Nanobody mutations against virginiamycin B lyase, worked through trial by trial

The target is virginiamycin B lyase from an unclassified Streptomyces, an enzyme of a family that inactivates streptogramin B antibiotics by opening their ring. The chain modelled here may be only one domain of it. Target sequence: MSDTPAVQEFAVADRDAGTYGITTGPDGALWLTFVHGGRIRRLTVDGGLTEYPLDSPSCRPAVIAPGPDGALWVTLETGAVARVAP

The binder is a nanobody, numbered sequentially along the chain rather than in an antibody scheme. Starting binder: EVQLVESGGGLVQPGGSLRLSCAASGVTDEIIMMGWFRQAPGKGREFVATHTSIRGIGRTNYADSVKGRFTISRDNAGNSVYLQMNSLRAEDTAVYYCLFATLDTSPGATIRRYWGQGTQVTVSS

The predicted pose of the binder on its target:
């Protein structure tokens, strides 16, 4: 029996994290970028919240979107682009 | 307080079409995602299609198995999402669930996810 609660609530960041980008990954998980503190978080359909590490807390991730190779691509305010393999 | 009402399921022959609707009421926070998941008997819930929106920018994403056949859309005036399903196949048989997510940024960042009750889609000759 897969009873899913009608409402689920997730604390995904602290105050002033700067939620910037959001997208759905290939498995239906919700991916979020937080420009302040250099964080990317993944919220799975099952309710698991995990953090995807970046090279530096000063990366300032902004836009996140699926790319043609099935991975997620994240712009960094530093001018670079990061590839995130789910 | 928040309620999702799904409709549009039914029995259809292979190759046929159905349009699912999901309407939300009572939403007070920013809606950042509207979408559809499905669950076939004996399987887990499978991603079908989503529309995500943040800072006025919308994006759609589809599972590979439905690309080119299914189209997600939303109502500009309301909190409704639709799934147009064309060229239906037996493998599309499942209970289809709508899912809304909202973002509350006061304080911190909290995501709330709301699931619909599900609507049965059966593709059979």
């Amino acid at each position: 029996m897969s009873d899913t609660p009608a409402v689920q609530e997730f604390a995904v960041a602290d105050r002033d994290a700067g939620t910037y980008g959001i997208t759905t990954g290939p498995d239906g998980a919700l991916w979020l970028t937080f420009v302040h503190g250099g964080r990317i978080r993944r919220l799975t359909v099952d309710g698991g919240l995990t953090e995807y590490p970046l090279d530096s807390p000063s990366c300032r991730p902004a836009v996140i979107a699926p790319g043609p190779d099935g991975a997620l691509w994240v712009t960094l305010e530093t001018g670079a682009v990061a590839r995130v393999a789910p | 307080e928040v309620q999702l009402v799904e409709s549009g399921g039914g029995l259809v022959q292979p190759g046929g079409s159905l349009r699912l609707s999901c309407a939300a009421s009572g939403v007070t926070d920013e809606i950042i995602m509207m979408g559809w998941f499905r669950q076939a008997p004996g399987k887990g819930r499978e991603f079908v299609a989503t529309h995500t929106s943040i800072r006025g920018i919308g994006r759609t994403n589809y599972a590979d198995s439905v690309k080119g056949r299914f189209t997600i859309s939303r109502d500009n005036a309301g909190n409704s999402v639709y799934l147009q399903m064309n060229s239906l196949r037996a493998e599309d048989t499942a209970v289809y669930y709508c899912l809304f997510a909202t973002l509350d940024t006061s304080p911190g960042a909290t995501i709330r996810r709301y699931w619909g009750q599900g609507t049965q889609v059966t593709v059979s000759s």

The site is mostly β-strand. On the target, V7 to A13, Y20 to G25, L30 to F34 and L43 to T44 offer many apolar side chains, including F10, V12, I22, L30, L32 and L43. Charge sits among and around them, at E9, D14, R15 and D46. In the starting model, the binder's CDR3 runs alongside the target's 6 to 13 stretch and pairs with it backbone to backbone, while CDR1 and CDR2 cover I22, T24 and L30. The poses and the rankings below are all computed; nobody has measured binding for any of these designs, so read every outcome as a prediction.

The first trial was P107E + A109V, both in CDR3. P107 only brushed the target's R15. A109 made backbone H-bonds with V12 and A13 and rested its small side chain on A13. With P107E + A109V, the binder appears to bind the target more tightly, so both mutations went into the current lead. V109 kept the backbone H-bonds and now touched V12 as well as A13, while E107 still only grazed R15. A likely reason is that valine covers more apolar surface than alanine, though the pair was never split, so E107 may have contributed too.

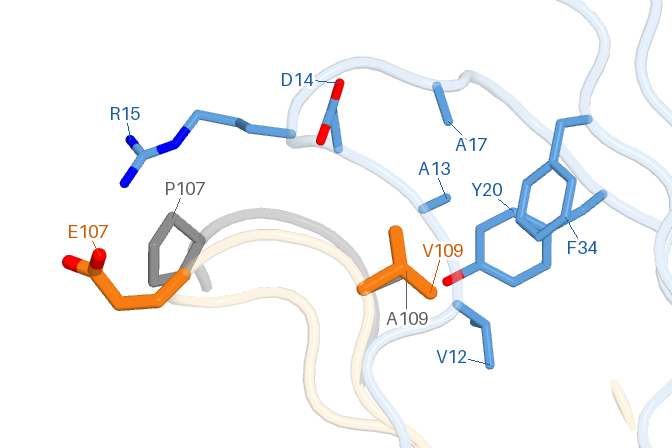
Close-up of P107E and A109V, with the old side chains in gray, the new ones in orange and target residues including V12, A13, R15 and F34 in blue. Each close-up shows one of several predicted models, with close polar atoms joined by dashes; the text counts only contacts that most of the models share.

Next came I54F + T110I. I54, in CDR2, sat on the target's I22, and T110, in CDR3, sat against E9. Our model suggests that I54F + T110I enhances recognition of the target, and both were carried forward. F54 spread over T19, Y20, G21 and I22, and I110 reached A11 while staying on E9. Nearby, the binder's I32 picked up L30 and V109 picked up F34. Both new side chains are more hydrophobic than the old ones and met more of the target, which probably helped, but the trial can't say which mattered more.

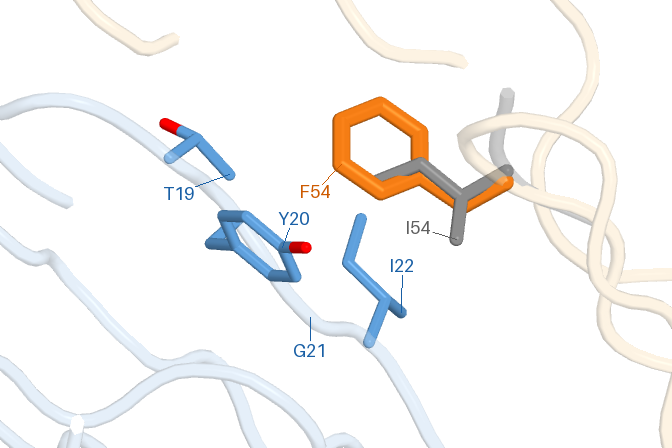
Close-up of I54F beside the target's T19, Y20, G21 and I22.

The third trial was I32V + L103I. I32, in CDR1, lay against I22 and L30, and L103, in CDR3, made only light contact with I22. The I32V + L103I variant is predicted to bind the target about as well, so the current lead stayed as it was. V32 kept I22 but lost L30, and I103 lightly touched T19 and I22. These are small swaps between apolar side chains, which may be why so little changed.

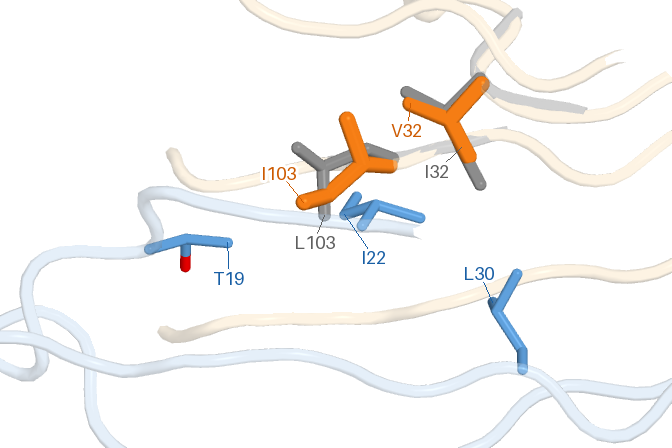
Close-up of I32V and L103I near the target's T19, I22 and L30.

Then F54I + V109R was tried. F54 covered the stretch from T19 to I22, and V109 touched V12, A13 and F34 on top of its backbone H-bonds. F54I + V109R is expected to weaken binding, and by a large margin, so neither was kept. I54 shrank back to I22 alone. R109 held its backbone H-bonds but left V12 and F34 for A13 and R15, with a side-chain H-bond to the backbone of R15. Placing one arginine against another brings like charges together, a plausible part of the cost.

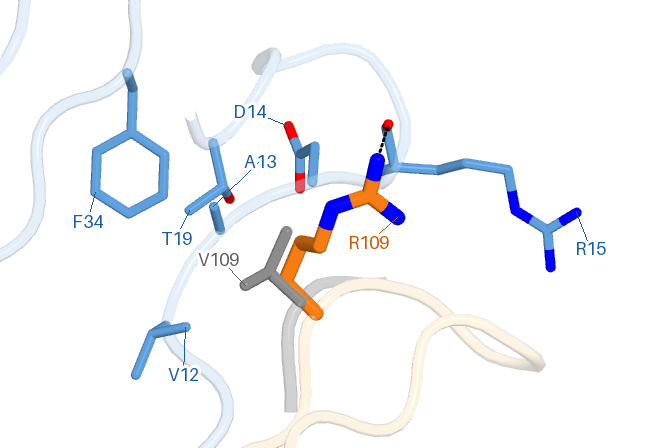
Close-up of V109R from the F54I + V109R trial, with target residues including V12, A13, R15 and F34.

F54Y + V109R put the same arginine beside a different residue 54. The old contacts were those just described. With F54Y + V109R, the binder appears to bind the target less tightly, and the current lead was unchanged. Y54 still covered T19, Y20 and I22. R109 again met A13 and R15, now with an H-bond to T19 as well, while I110 lost E9 and A11. The same clash of like charges could apply. V109R is common to both losing pairs, which makes it a suspect, but it was never tested alone.

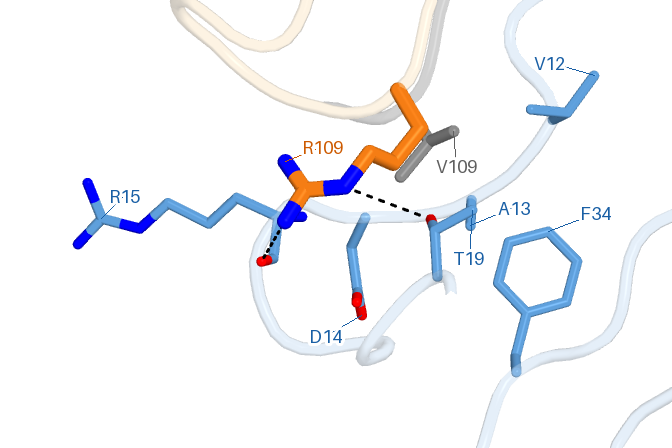
Close-up of V109R from the F54Y + V109R trial, with target residues including A13, R15, T19 and F34.

The next pair was M34P + R113F. M34, in CDR1, had no steady contact with the target. R113, late in CDR3, paired with Q8 through its backbone, while its side chain lay on F10 and V45 and made H-bonds to Q8 and to the backbone of T44 and V45. Our model suggests that M34P + R113F enhances recognition of the target, and both mutations joined the current lead. F113 kept the backbone pairing, gave up the side-chain H-bonds, and rested on F10, L43 and V45. An aromatic ring suits those apolar neighbours, which probably outweighed the lost H-bonds. P34 still touched nothing steadily, so its share is unknown.

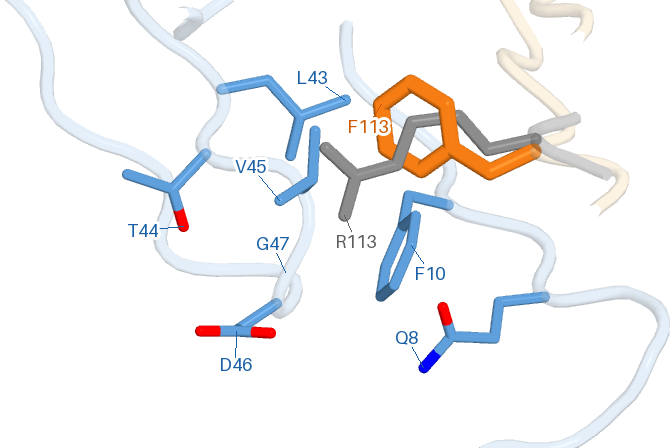
Close-up of R113F beside target residues including Q8, F10, L43 and V45.

I110V + I111D went into the middle of CDR3. I110 covered E9 and A11. I111 paired with F10 through its backbone and put its side chain among V12, L30, L32 and L43. The I110V + I111D variant is predicted to bind the target far worse, so the lead stood. The model could not settle on a reliable placement for it, which leaves no new contacts to read. The likeliest reason is the aspartate, a charged group put where the old side chain had only apolar neighbours.

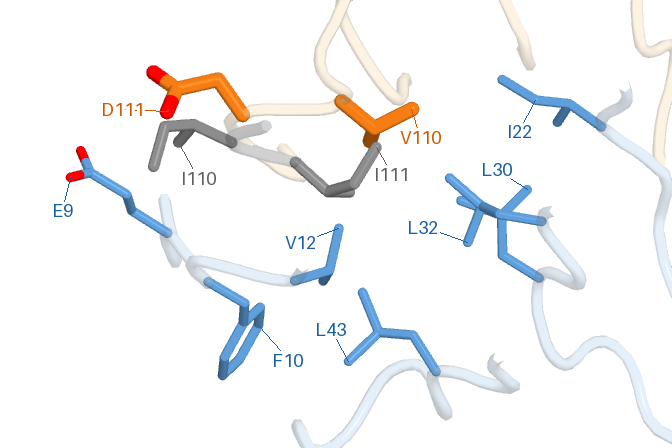
Close-up of I110V and I111D, the variant laid onto the earlier design's pose, near target residues including E9, V12, L30, L32 and L43.

G108L + F113V came next. G108 skimmed A13, D14 and R15, and F113 sat on F10, L43 and V45. G108L + F113V is expected to leave binding as is, and neither was adopted. L108 stayed in light contact, adding A11. V113 kept its backbone pairing and F10 but lost L43 and V45. Elsewhere, the binder's R55 and N61 gained H-bonds to the target's backbone, while I111 lost L30 and W115 lost its H-bond to Q8. These gains and losses may roughly cancel.

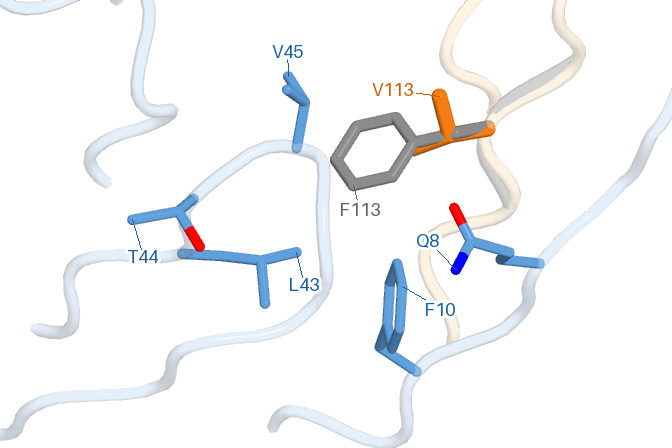
Close-up of F113V beside the target's Q8, F10, L43, T44 and V45.

E107P + G108L tested two CDR3 neighbours, E107 brushing R15 and G108 brushing A13, D14 and R15. With E107P + G108L, the binder appears to bind the target just as tightly, and the lead did not change. P107 and L108 both made only glancing contact. V109 lost F34, and the binder's Q3 met the target's D3. Neither old side chain held the target firmly, so there was probably little to lose.

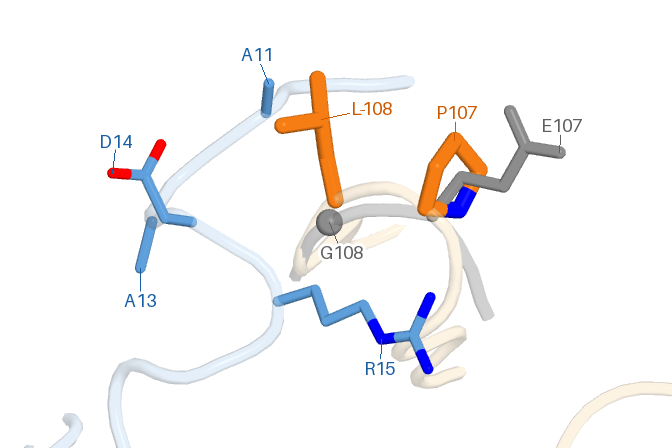
Close-up of E107P and G108L near the target's A11, A13, D14 and R15.

In F54M + Y114I, the old F54 covered T19, Y20 and I22, and Y114, at the end of CDR3, sat on V7. Our model suggests that F54M + Y114I does not affect recognition of the target, so the lead was kept. M54 held the same three residues, and I114 touched P5 as well as V7. R55 gained H-bonds to the backbone of T19 and Y20. Methionine is long and apolar enough to stand in for phenylalanine here, which may explain the tie.

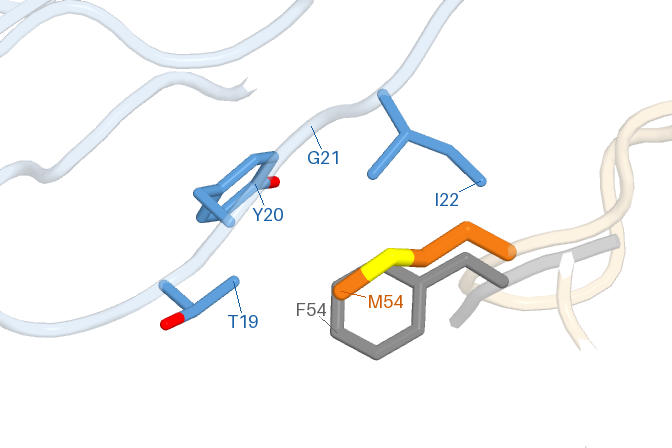
Close-up of F54M beside the target's T19, Y20, G21 and I22.

I57R + F113R brought in two arginines. I57, in CDR2, had no steady contact, and F113 sat on F10, L43 and V45. The I57R + F113R variant is predicted to bind the target worse, and it was dropped. The contacts alone don't explain that. R57 gained an H-bond to Y20 and touched V63, and R113 kept its apolar contacts while adding H-bonds to the backbone of L43, T44 and V45. One possible reason is the cost of taking charged groups out of water.

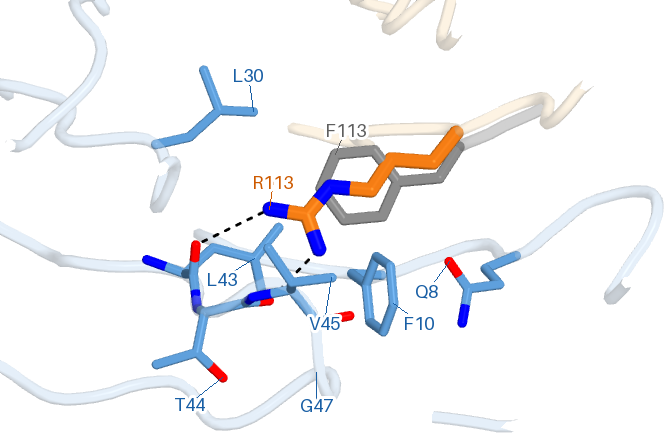
Close-up of F113R beside target residues including Q8, F10, L43, T44 and V45.

T52D + R55Y changed two CDR2 residues, T52 resting on T23 and R55 on Y20. T52D + R55Y is expected to weaken binding substantially, so the lead remained. D52 made an H-bond to T24, and Y55 made H-bonds to the backbone of I22 and I64 and touched V63. Meanwhile I32 lost I22, F37 lost G28 and F47 lost T24. The new contacts may have come at the expense of that broader apolar contact, though which mutation was responsible isn't clear.

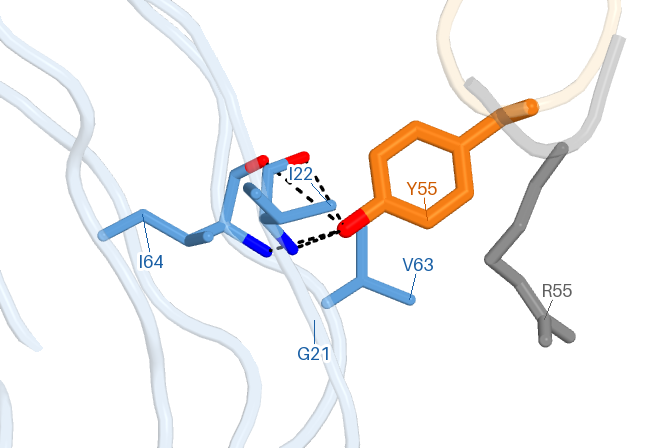
Close-up of R55Y, the old binder laid onto the new pose, with the target's G21, I22, V63 and I64.

For I32L + F54T, I32 lay on I22 and L30, and F54 on T19, Y20 and I22. With I32L + F54T, the binder appears to bind the target less tightly, and neither mutation was kept. L32 held only I22, and T54 touched nothing steadily. T52 gained an H-bond to T24, but F47 and N61 both lost their packing there. Threonine is probably too small and polar to replace the phenylalanine, though I32L may share the blame.

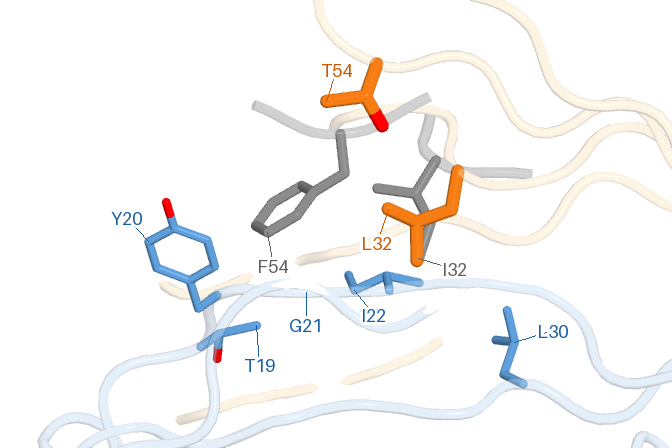
Close-up of I32L and F54T near the target's T19, Y20, G21, I22 and L30.

V109Y + Y114I followed. V109 touched V12, A13 and F34 besides its backbone H-bonds, and Y114 sat on V7. Our model suggests that V109Y + Y114I strongly hinders recognition of the target, so the lead was unchanged. Y109 reached widely, from A13 through T19 and to F34, with H-bonds to the backbone of G18 and T19, but it lost V12. I114 stayed on V7. The longer contact list doesn't explain the loss, though tyrosine's bulk may fit poorly there. Y114I had been tolerated beside F54M, which points towards V109Y without proving it.

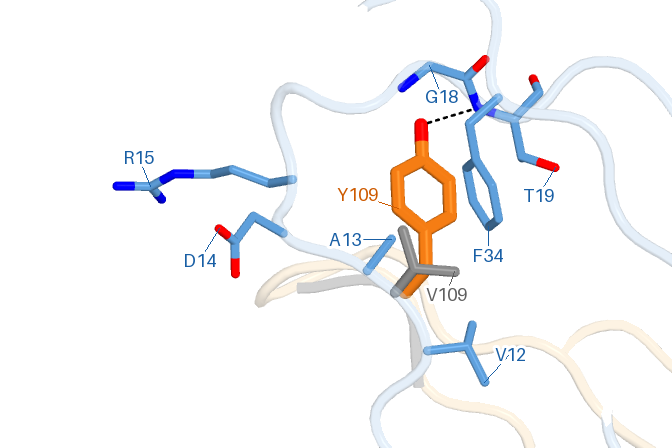
Close-up of V109Y beside target residues including V12, A13, R15, T19 and F34.

S106T + G108D returned to the tip of CDR3, where S106 grazed R15 and G108 grazed A13, D14 and R15. The S106T + G108D variant is predicted to bind the target about as well, and the lead stayed put. T106 lost its slight contact and D108 kept the same light ones, while R55 gained H-bonds to the backbone of T19 and Y20. Loose contact at this tip probably makes it forgiving.

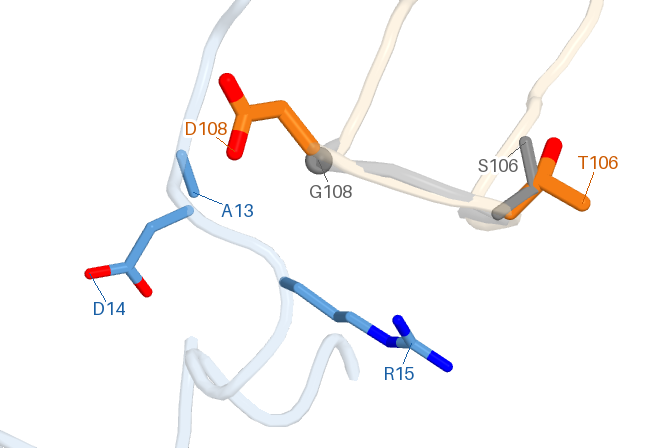
Close-up of S106T and G108D near the target's A13, D14 and R15.

In F54G + I110T, F54 covered T19, Y20 and I22, and I110 covered E9 and A11. F54G + I110T is expected to weaken binding, so both were left out. G54 made no steady contact, and T110 kept E9 but lost A11. R55 moved from Y20 to I22. Losing apolar side chain at both positions is the probable cause, in proportions the trial can't give.

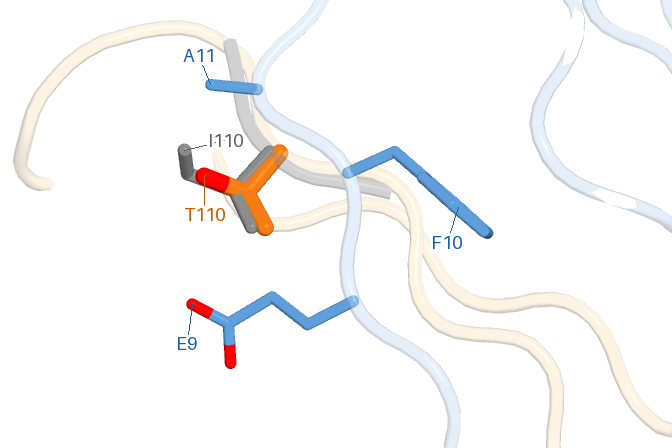
Close-up of I110T beside the target's E9, F10 and A11.

F54W + R55D paired a larger aromatic with a reversed charge. F54 had the contacts above, and R55 lay on Y20. With F54W + R55D, the binder appears to bind the target less tightly, and the lead was retained. W54 covered Y20, G21 and I22 and made an H-bond to the backbone of Y20, but D55 touched nothing steadily, and F37 and F47 lost G28 and T24. Aspartate is probably too short to replace the arginine's contact, though the tryptophan isn't cleared.

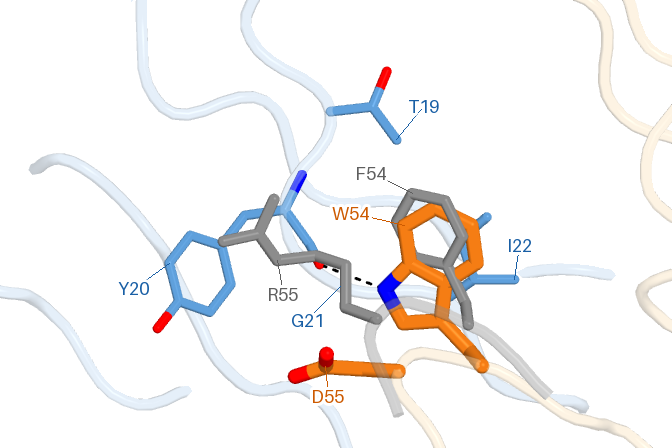
Close-up of F54W and R55D near the target's T19, Y20, G21 and I22.

The last trial was T50I + R112G. T50, in CDR2, had an H-bond to T24 and lay against it. R112, in CDR3, formed a salt bridge with E9. Our model suggests that T50I + R112G greatly hinders recognition of the target, and neither was carried forward. I50 touched T24 and G28 without the H-bond, and G112 only skimmed Q8 and E9. F37 lost G28, and F47 lost T24 and P26. Losing the charge pair with E9 is a likely contributor, alongside the lost H-bond.

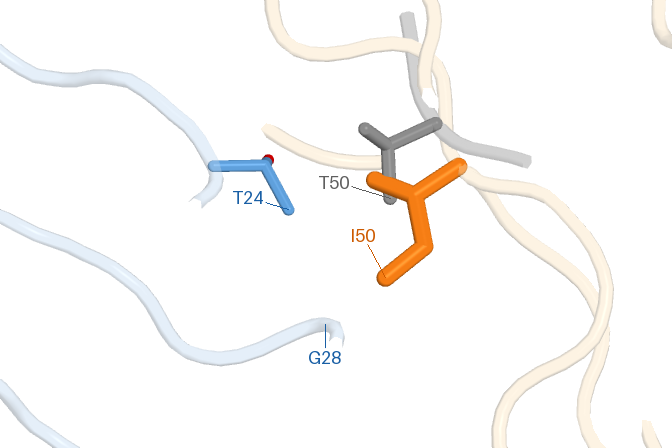
Close-up of T50I beside the target's T24 and G28.

The best design overall is therefore the lead set by M34P + R113F. It carries six mutations from the start, I54F, M34P, P107E, A109V, T110I and R113F, and is predicted to bind far better than the starting nanobody. Final binder: EVQLVESGGGLVQPGGSLRLSCAASGVTDEIIMPGWFRQAPGKGREFVATHTSFRGIGRTNYADSVKGRFTISRDNAGNSVYLQMNSLRAEDTAVYYCLFATLDTSEGVIIRFYWGQGTQVTVSS

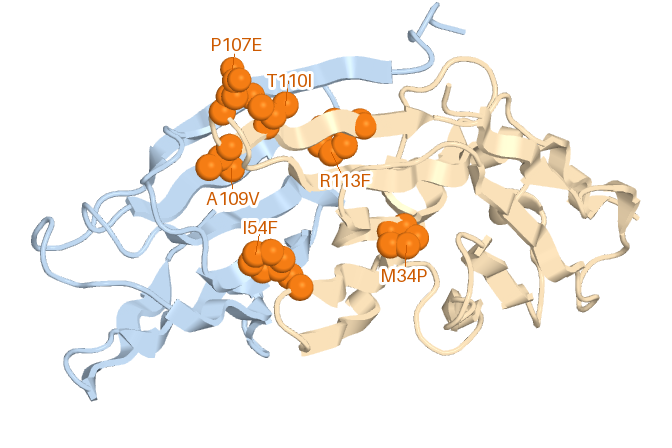
The whole final complex, with the target in pale blue, the binder in pale orange and the side chains that differ from the start as orange spheres.

What does this target want from a binder? The predictions favor apolar side chains across the middle of the site. Position 111 carries an isoleucine among V12, L30, L32 and L43, and the one pair that put a charge there failed badly. Position 110 favors isoleucine over E9 and A11. Position 113 favors phenylalanine on F10, L43 and V45; valine passed in one pair, while going back to arginine came with a loss. Position 109 favors a compact valine against V12, A13 and F34, since every pair with arginine or tyrosine there lost.

At position 54, a large apolar side chain over T19, Y20 and I22 looks best. Phenylalanine led and methionine held level, while isoleucine, tyrosine, threonine, glycine and tryptophan all appeared in losing pairs, each with a partner that may share the blame. Position 32 accepts isoleucine or valine, with leucine in doubt.

A few polar contacts also look worth keeping: R112 with E9, T50 with T24, and R55 on Y20. Each was changed only alongside another mutation, so their separate worth is unproven. Positions 106 to 108 touch the target lightly and tolerated several changes, which makes them a better place to adjust other properties than to look for affinity. Above all, the predictions warn against counting contacts: V109Y and I57R + F113R both gained some, and both came out behind.